Target, lactoylglutathione lyase: MKFCWTTVTVADMERSLAFYCGVLGLEAAKRYPAGPGVEIAFLGTGETKLELICRADEKDIRIGGHISVGFEVESLDETMRRLAAKGVAVHSGPFQPNEHIRFFFVLDPDGLKVQLVENIG

Starting binder, a nanobody (VHH): DVQLVESGGGLVQPGGSLRLSCAASGRTFSSRSMGWFRQAPGKEREFVVAITPDGSTVDAVSLEGRFTISRDNAKNTVYLQINSLRPEDTAVYYCASSRYSGPNFDWGEDEMDYWGQGTLVTVSS

The predicted pose of the binder on its target:
Amino acid sequence: MKFCWTTVTVADMERSLAFYCGVLGLEAAKRYPAGPGVEIAFLGTGETKLELICRADEKDIRIGGHISVGFEVESLDETMRRLAAKGVAVHSGPFQPNEHIRFFFVLDPDGLKVQLVENIG
Amino acid sequence: DVQLVESGGGLVQPGGSLRLSCAASGRTFSSRSMGWFRQAPGKEREFVVAITPDGSTVDAVSLEGRFTISRDNAKNTVYLQINSLRPEDTAVYYCASSRYSGPNFDWGEDEMDYWGQGTLVTVSS
């Protein structure tokens, strides 16, 4: 058994792709229509993917506050500078619980918490 | 219900030190994470430091280690030691409580269940 992707329903595909690809730098591996008024995109090049599903008739997206998705970055400081330059506000952090890890959170366009993580060793 | 009461605020000189206390009421203090937040005039409330039930601590990276949290479960009290005080540290300091049990969770203010009323720290310019 392998963990292959997490699926997130989004209100607006273009806005979500601008965030995940344009701001965070993820690669859109696939993007295709999946039926009338339904579009799917798969993001990332690693072992696991983020799947975005946009339905034209579903605009009231309620993610809740008890889930987040995490992406590892090479430098937290550089990531914070880049996101600030692109107008993305820090939701919370940065936090450092020990000498091996730092992280902060932002919100995606639909309110999903996105954790950006630097593993230091 | 948990009630939190901060004390120890006051006027201090730049470069000085100050120790804040937060007295907690409630039978579950030893199982809760405790944190300190602050709100400077005209700014949003920000995370300072937190301590888990097992004594692990989580620092705000931007504050460069000048803030140290400790807890005394026998006295139901959490402490904040503030060193090398700067005028920018002038703020109302809040004690907060959460059910978080691990150091790797989101320590944002929206994850805190209970708040004290705050204690004012003024660093003279």

The site comprises a target loop (His91, Ser92 and Pro94 to Asn98) and the strand residues Ile101, Arg102, Phe103, Phe105, Lys113 and Gln115. The nanobody meets it with CDR2, CDR3 and part of its framework. Framework Phe47 rests on target Phe95, and framework Val61 lies against target Pro94, Phe95 and Arg102, forming a backbone hydrogen bond with Pro94. Residues are numbered sequentially along each chain, without an antibody numbering scheme. All structures and effects described here are computed, and none comes from a binding measurement. Each mutant is built on the current lead, initially the starting binder, and is compared with it.

D106N likely makes the nanobody a much looser binder than the current lead. Asp106, in CDR3, hydrogen-bonds to target Ser92, lies against target Phe105 and forms a salt bridge with target Lys113. With Asn in its place, no reliable complex is predicted. Asn has nearly the same shape and can still form hydrogen bonds, so the missing negative charge is the most probable cause. The replacement is not retained.

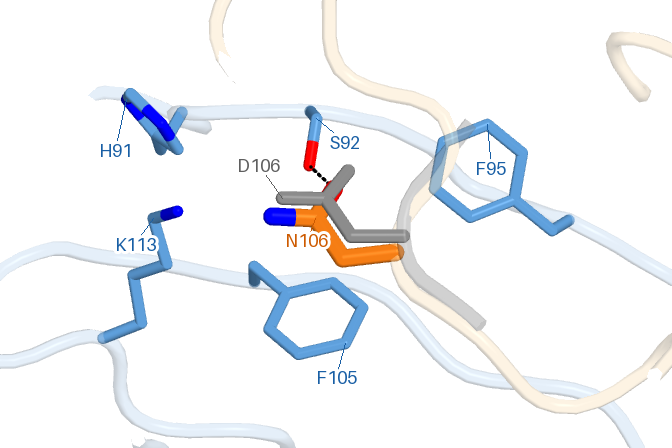
D106N, with the old side chain in gray, the new one in orange and target His91, Ser92, Phe95, Phe105 and Lys113 in blue. In every panel, a dashed line is a polar contact in that particular model; the description keeps to bonds found in a majority of the models.

Predicted binding under G108R is severely impaired, and the lead is unchanged. Gly108 of CDR3 only grazes target Ser92 and Phe95, and the Arg mutant has no dependable placement on the target. A long, charged side chain may not fit so near the target loop, or CDR3 may need the backbone freedom of glycine.

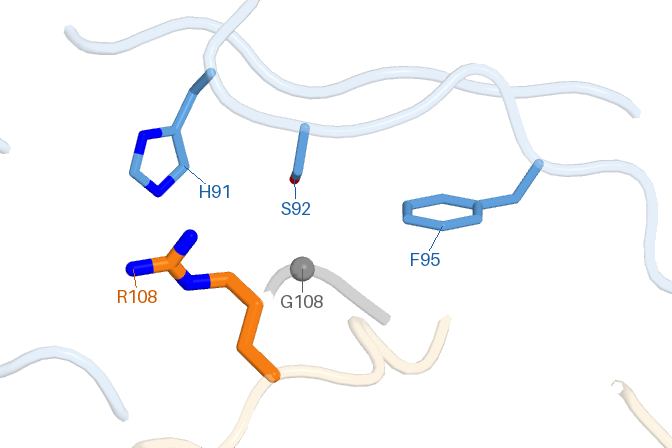
G108R beside target His91, Ser92 and Phe95.

The predicted effect of E111R is, in short, much worse binding. Glu111 of CDR3 shares target Lys113 with Asp106, forming its own salt bridge to it. Arg would turn that attraction into repulsion, which plausibly explains why no well-defined complex emerges. Glu111 stays.

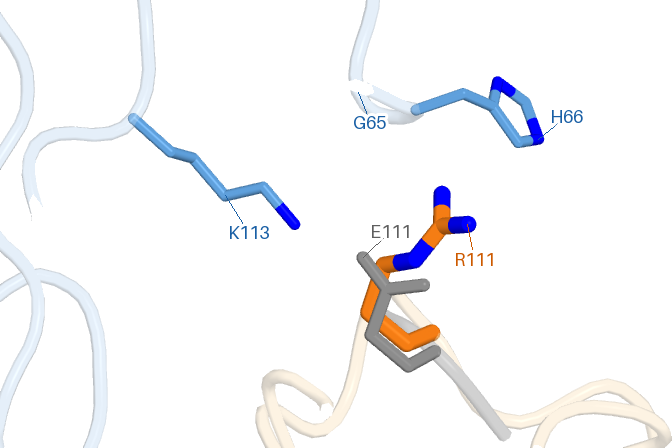
E111R with target Gly65, His66 and Lys113.

In this binder, V58D with F105M sharply reduces predicted binding, and neither is kept. Val58 of CDR2 sits against target Pro97, while the binder's Phe105, in CDR3, just brushes target Phe103. The mutant yields no trustworthy binding geometry. A carboxylate is a poor partner for a nonpolar proline ring, but this pair cannot separate the effects of its replacements.

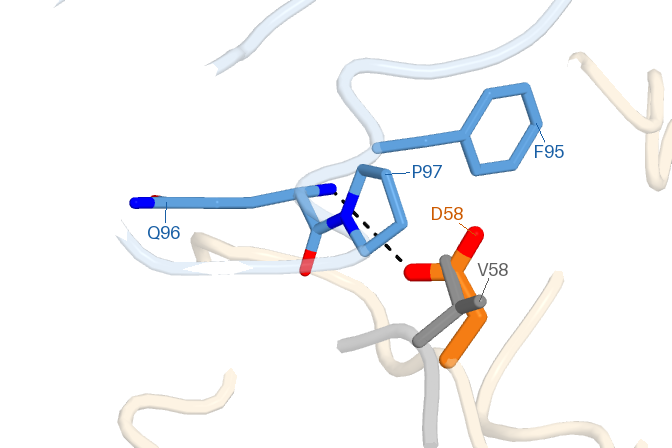
V58D near target Phe95, Gln96 and Pro97.

The N104F variant is predicted to bind better and becomes the current lead. Asn104, in CDR3, makes only glancing contact with target Ile101, Phe103 and Gln115. Phe104 settles against target Pro97, Ile101 and Phe103, and its backbone hydrogen-bonds to target Gln115. The gain probably comes from covering a hydrophobic patch with an aromatic ring where a small amide offered little.

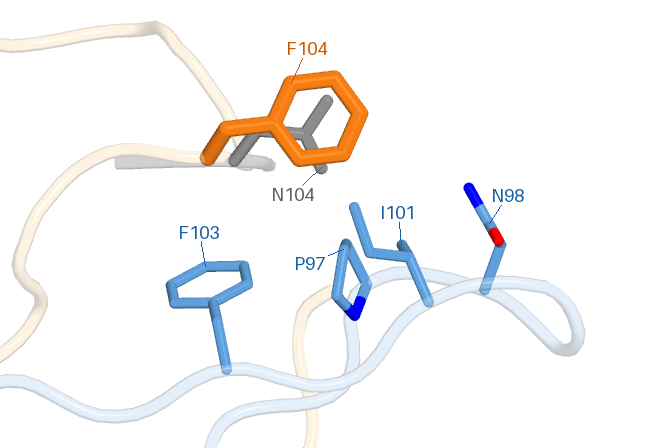
N104F among target Pro97, Asn98, Ile101 and Phe103.

P103S with G108V likely makes the nanobody a far looser binder, and the pair is discarded. In the current lead, Pro103 of CDR3 lightly touches target Pro97 and Phe103, and Gly108 skims target Ser92 and Phe95. The mutant cannot be placed with confidence. Such light contacts hardly explain the loss. Proline and glycine both shape a backbone in distinctive ways, so either replacement could distort CDR3.

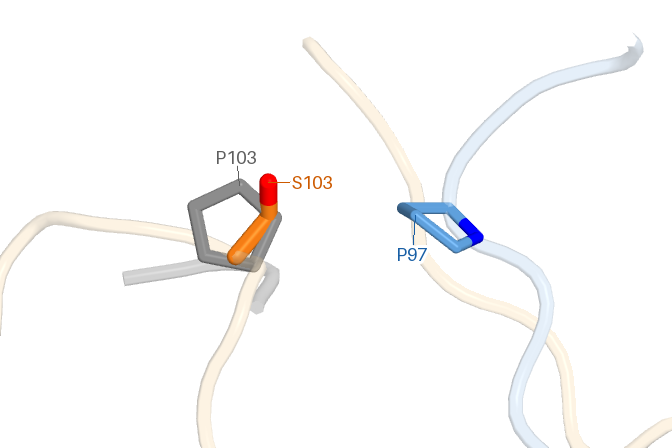
P103S next to target Pro97.

Under D106E and G108A together, predicted binding is greatly impaired, so neither is carried forward. Asp106 in the lead engages target Ser92, Phe105 and Lys113, with Gly108 at the edge of target Ser92 and Phe95. No credible complex is obtained, although both replacements are conservative. Glu keeps the charge but holds it farther from the backbone, and Ala adds only a methyl group. At least one of these CDR3 positions seems to have little geometric tolerance.

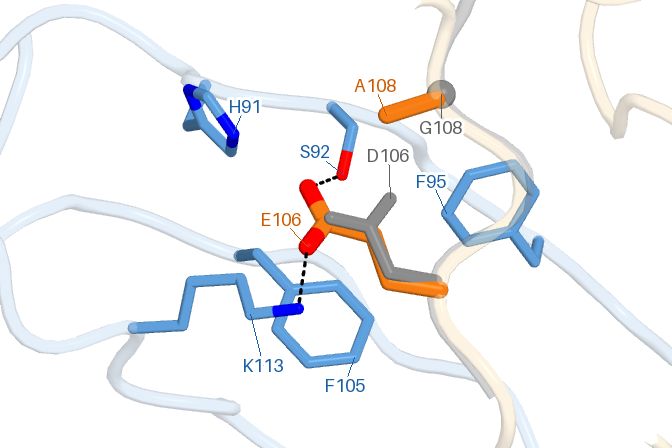
D106E and G108A with target His91, Ser92, Phe95, Phe105 and Lys113.

G108R with D110K is best summed up as much worse in prediction, and the lead stands. Besides the faint Gly108 contacts with target Ser92 and Phe95, the lead has a hydrogen bond from CDR3 Asp110 to target His91. The mutant adopts no reliable binding mode. G108R alone had the same effect on the starting binder, so this result says little about Lys110.

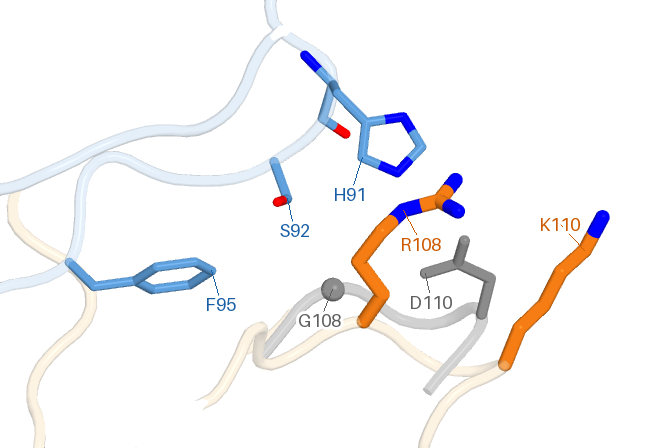
G108R and D110K near target His91, Ser92 and Phe95.

In this binder, D106P strongly reduces computed binding and is set aside. Proline can supply neither the side-chain hydrogen bond to target Ser92 nor the salt bridge to target Lys113, and it also constrains the backbone. As with Asn at this position, no dependable complex results, consistent with a need for the carboxylate that both lack.

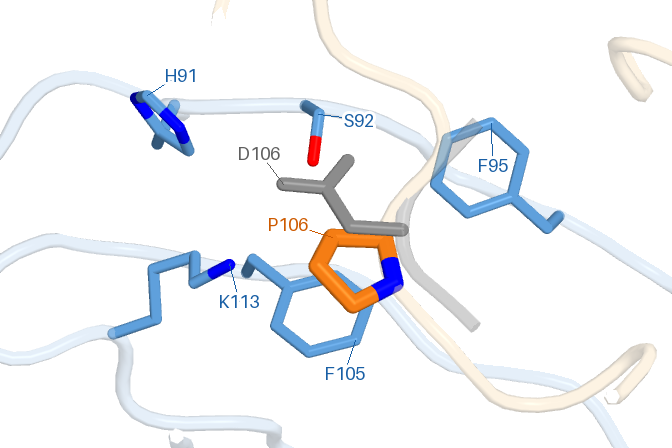
D106P facing target His91, Ser92, Phe95, Phe105 and Lys113.

The F105N variant is expected to bind the target better and is adopted as the lead. The binder's Phe105 only grazes target Phe103 and Phe105. Asn105 touches the same residues just as lightly and also brushes target Lys113. The contacts change too little to explain the gain. One possibility is that a large hydrophobic ring is poorly buried here, whereas a smaller polar group sits comfortably near solvent and the lysine.

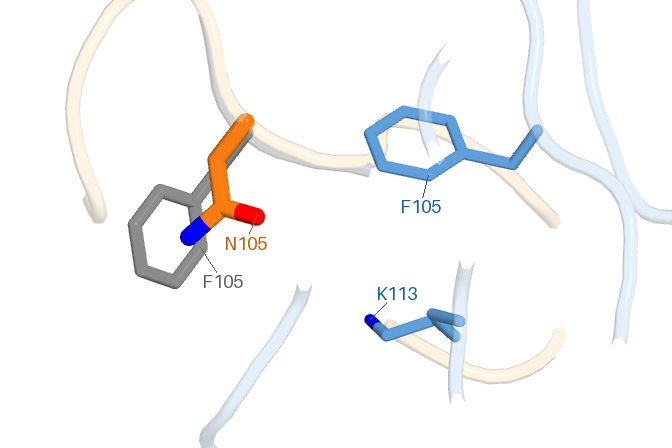
F105N in the binder, beside target Phe105 and Lys113.

D54G likely makes the nanobody neither tighter nor looser as a binder. Position 54 lies in CDR2, and neither Asp nor Gly has any persistent contact with the target, so removing the side chain presumably takes nothing from the interface. The lead keeps Asp54.

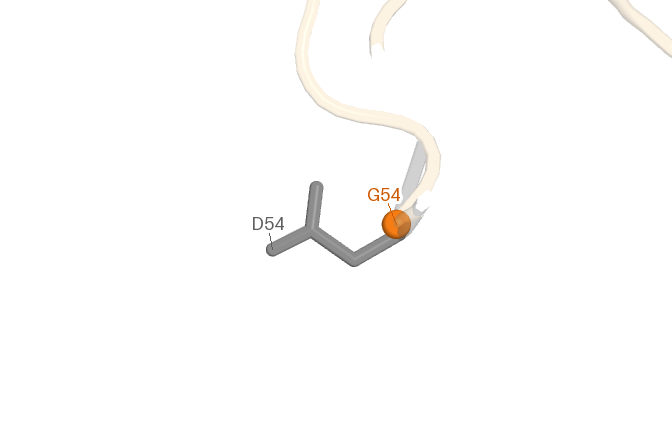
D54G, with no target residue near enough to be drawn.

Binding under F104Y with D106E is predicted to be heavily impaired, and both are dropped. In the lead, Phe104 covers target Pro97, Ile101 and Phe103 and bonds through its backbone to target Gln115, while Asp106 holds target Ser92, Phe105 and Lys113. The mutant has no convincing docked arrangement. D106E has now appeared in two unfavorable pairs, which casts suspicion on the longer acid. It is not tested alone, however, and the Tyr hydroxyl could also be unwelcome on the nonpolar patch.

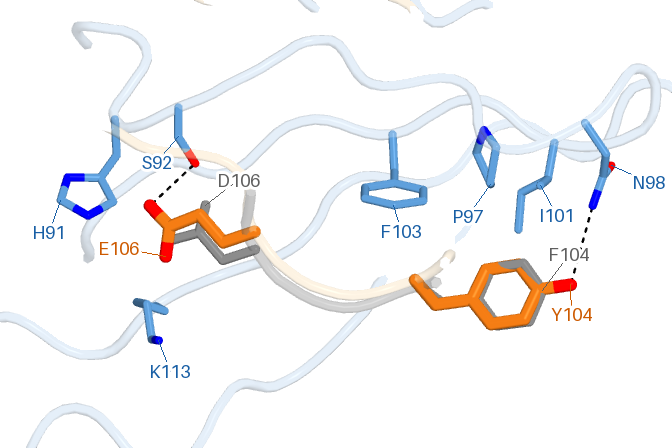
F104Y and D106E with target His91, Ser92, Pro97, Asn98, Ile101, Phe103 and Lys113.

In a word, the predicted effect of D59S is neutral. Asp59 of CDR2 forms a backbone-to-backbone hydrogen bond with target Gln96, and Ser59 forms the same bond. Because this contact uses only main-chain atoms, the side chain appears to matter little. With nothing gained, Asp59 remains.

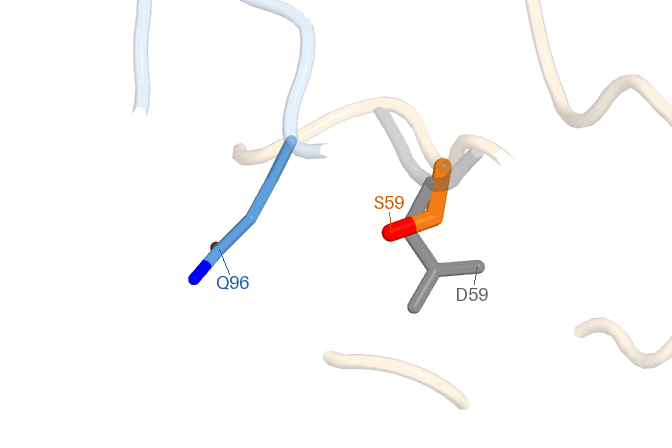
D59S alongside target Gln96.

In this binder, F104K with W107F reduces predicted binding and is not taken forward. Lys104 still lies against target Ile101 and Phe103 and keeps the backbone bond to target Gln115, but it loses the contact that Phe104 makes with target Pro97. In the same loop, Phe107 rests on target Phe95, as Trp107 does. The mutant also regains the hydrogen bond from binder Asp110 to target His91, yet falls short overall. A charged chain on the hydrophobic patch and a smaller ring against Phe95 could each contribute.

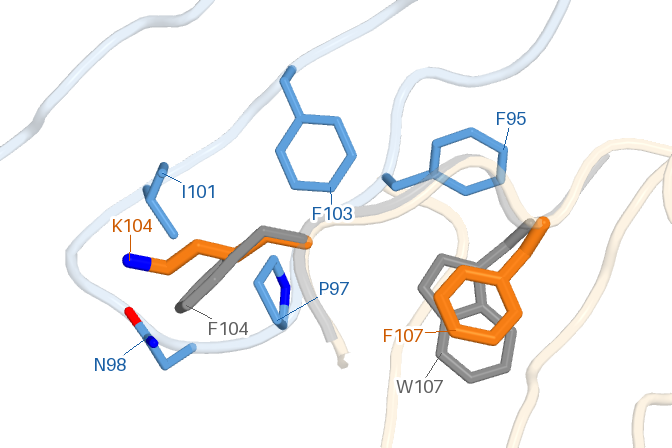
F104K and W107F against target Phe95, Pro97, Asn98, Ile101 and Phe103.

The V58S variant is predicted to bind far worse and is dropped. Val58 presents a branched hydrocarbon surface to target Pro97, and with Ser no reliable complex is found. Ser is both smaller and more polar, and either property could undermine this nonpolar contact. The result also suggests that V58D could account for the loss in its earlier pairing with F105M.

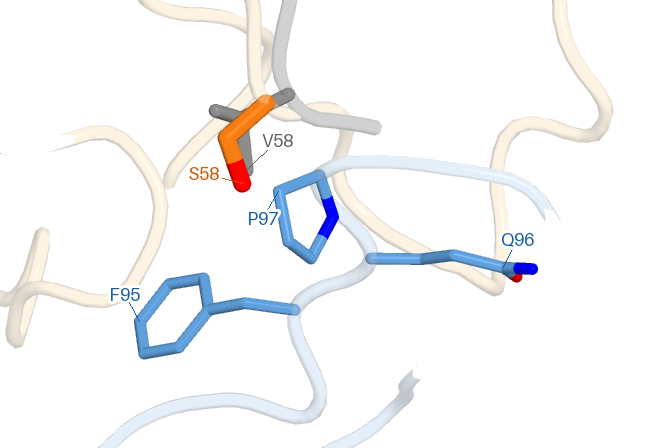
V58S near target Phe95, Gln96 and Pro97.

N105L likely makes the nanobody a looser binder than the current lead, which keeps Asn105. Asn lightly touches target Phe103, Phe105 and Lys113. Leu exchanges the Lys113 contact for an equally faint one with target Phe95, without settling firmly on any of the aromatic rings. Together with the earlier gain on removing Phe, this suggests that hydrophobic bulk goes unrewarded at binder position 105.

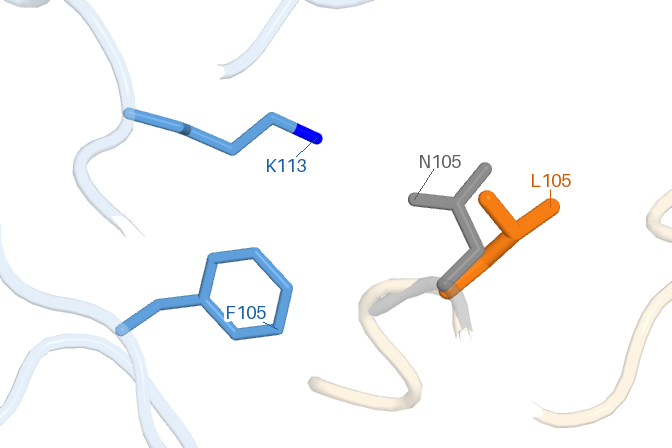
N105L beside target Phe105 and Lys113.

Computed binding under V58A is markedly impaired, and Val58 is retained. Ala58 still lies against target Pro97, so the contacts alone do not explain the size of the loss. Since Ala is nonpolar, the effect of Ser probably reflects more than polarity. The position seems to need the fuller, branched shape of Val, either to cover the proline or to support CDR2.

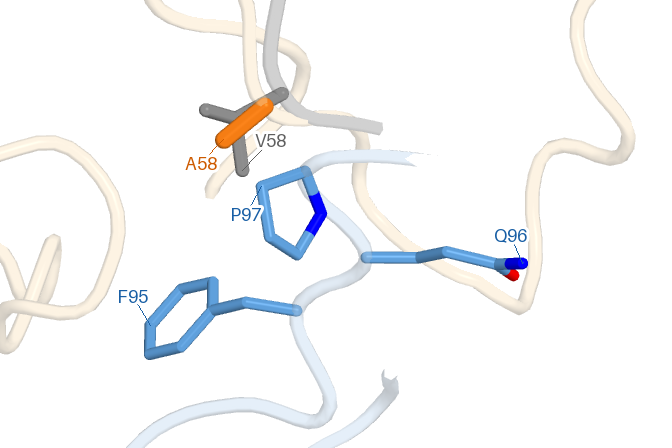
V58A with target Phe95, Gln96 and Pro97.

Y100I with N105S is, in a word, better for predicted binding, and this mutant becomes the lead. Position 100 of CDR3 makes no lasting target contact as either Tyr or Ile. Ser105 grazes target Phe95, Phe103 and Phe105, and lacks the light Lys113 contact of Asn. Leu touched the same residues and fared worse, so the contacts do not explain the gain. A small polar residue may suit position 105, or Ile100 may act through the shape of the loop, and neither can be credited alone.

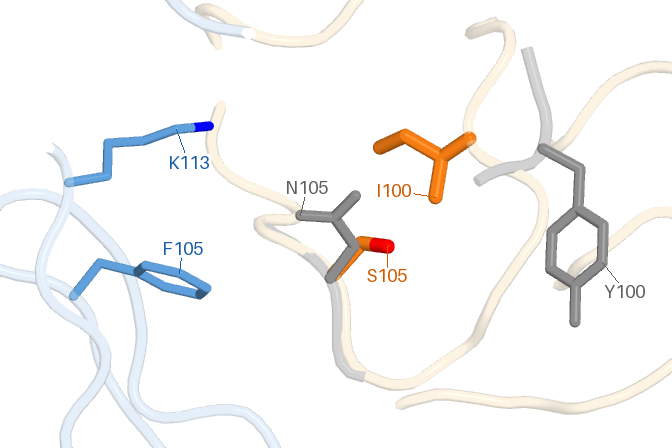
Y100I and N105S, with target Phe105 and Lys113.

The best design overall carries Y100I, N104F and F105S relative to the starting binder. It is predicted to bind far better than the start, with a confidently modelled interface.

Final design: DVQLVESGGGLVQPGGSLRLSCAASGRTFSSRSMGWFRQAPGKEREFVVAITPDGSTVDAVSLEGRFTISRDNAKNTVYLQINSLRPEDTAVYYCASSRISGPFSDWGEDEMDYWGQGTLVTVSS

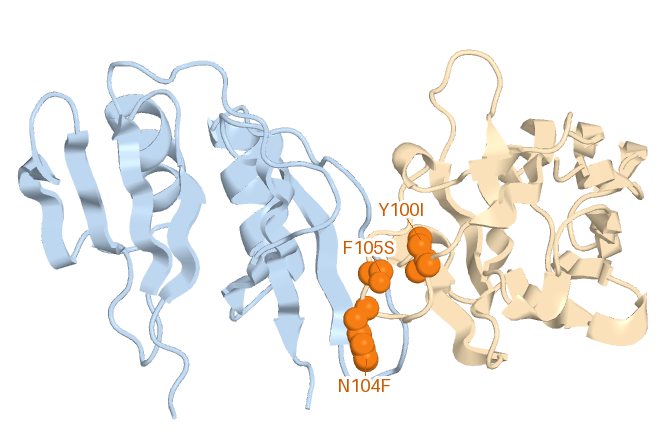
The whole final complex, with the target in pale blue, the binder in pale orange and the side chains that differ from the start as orange spheres.

Against this target, the predictions favor nonpolar coverage of the loop and the adjoining strand, together with acidic side chains at target Lys113. Binder Phe104 covers target Pro97, Ile101 and Phe103, and binder Val58 meets target Phe95 and Pro97. Binder Phe47, Val61 and Trp107 also gather on target Phe95, although none is varied alone. Binder Asp106 and Glu111 supply the salt bridges, with Asp106 also hydrogen-bonding to target Ser92. Backbone hydrogen bonds from binder positions 59, 61 and 104 to target Gln96, Pro94 and Gln115, respectively, complete the interface.

The predictions further favor a small polar residue at binder position 105, and they tolerate Gly at 54 and Ser at 59. They disfavor removing the charge at 106, reversing it at 111, shrinking Val58, placing a bulky hydrophobic residue at 105 and putting Arg at 108. Every mutant that loses Gly108 or Pro103, or lengthens Asp106 to Glu, is also predicted to bind far worse. Most of that evidence comes from paired replacements, but the cautious choice is to keep all three residues.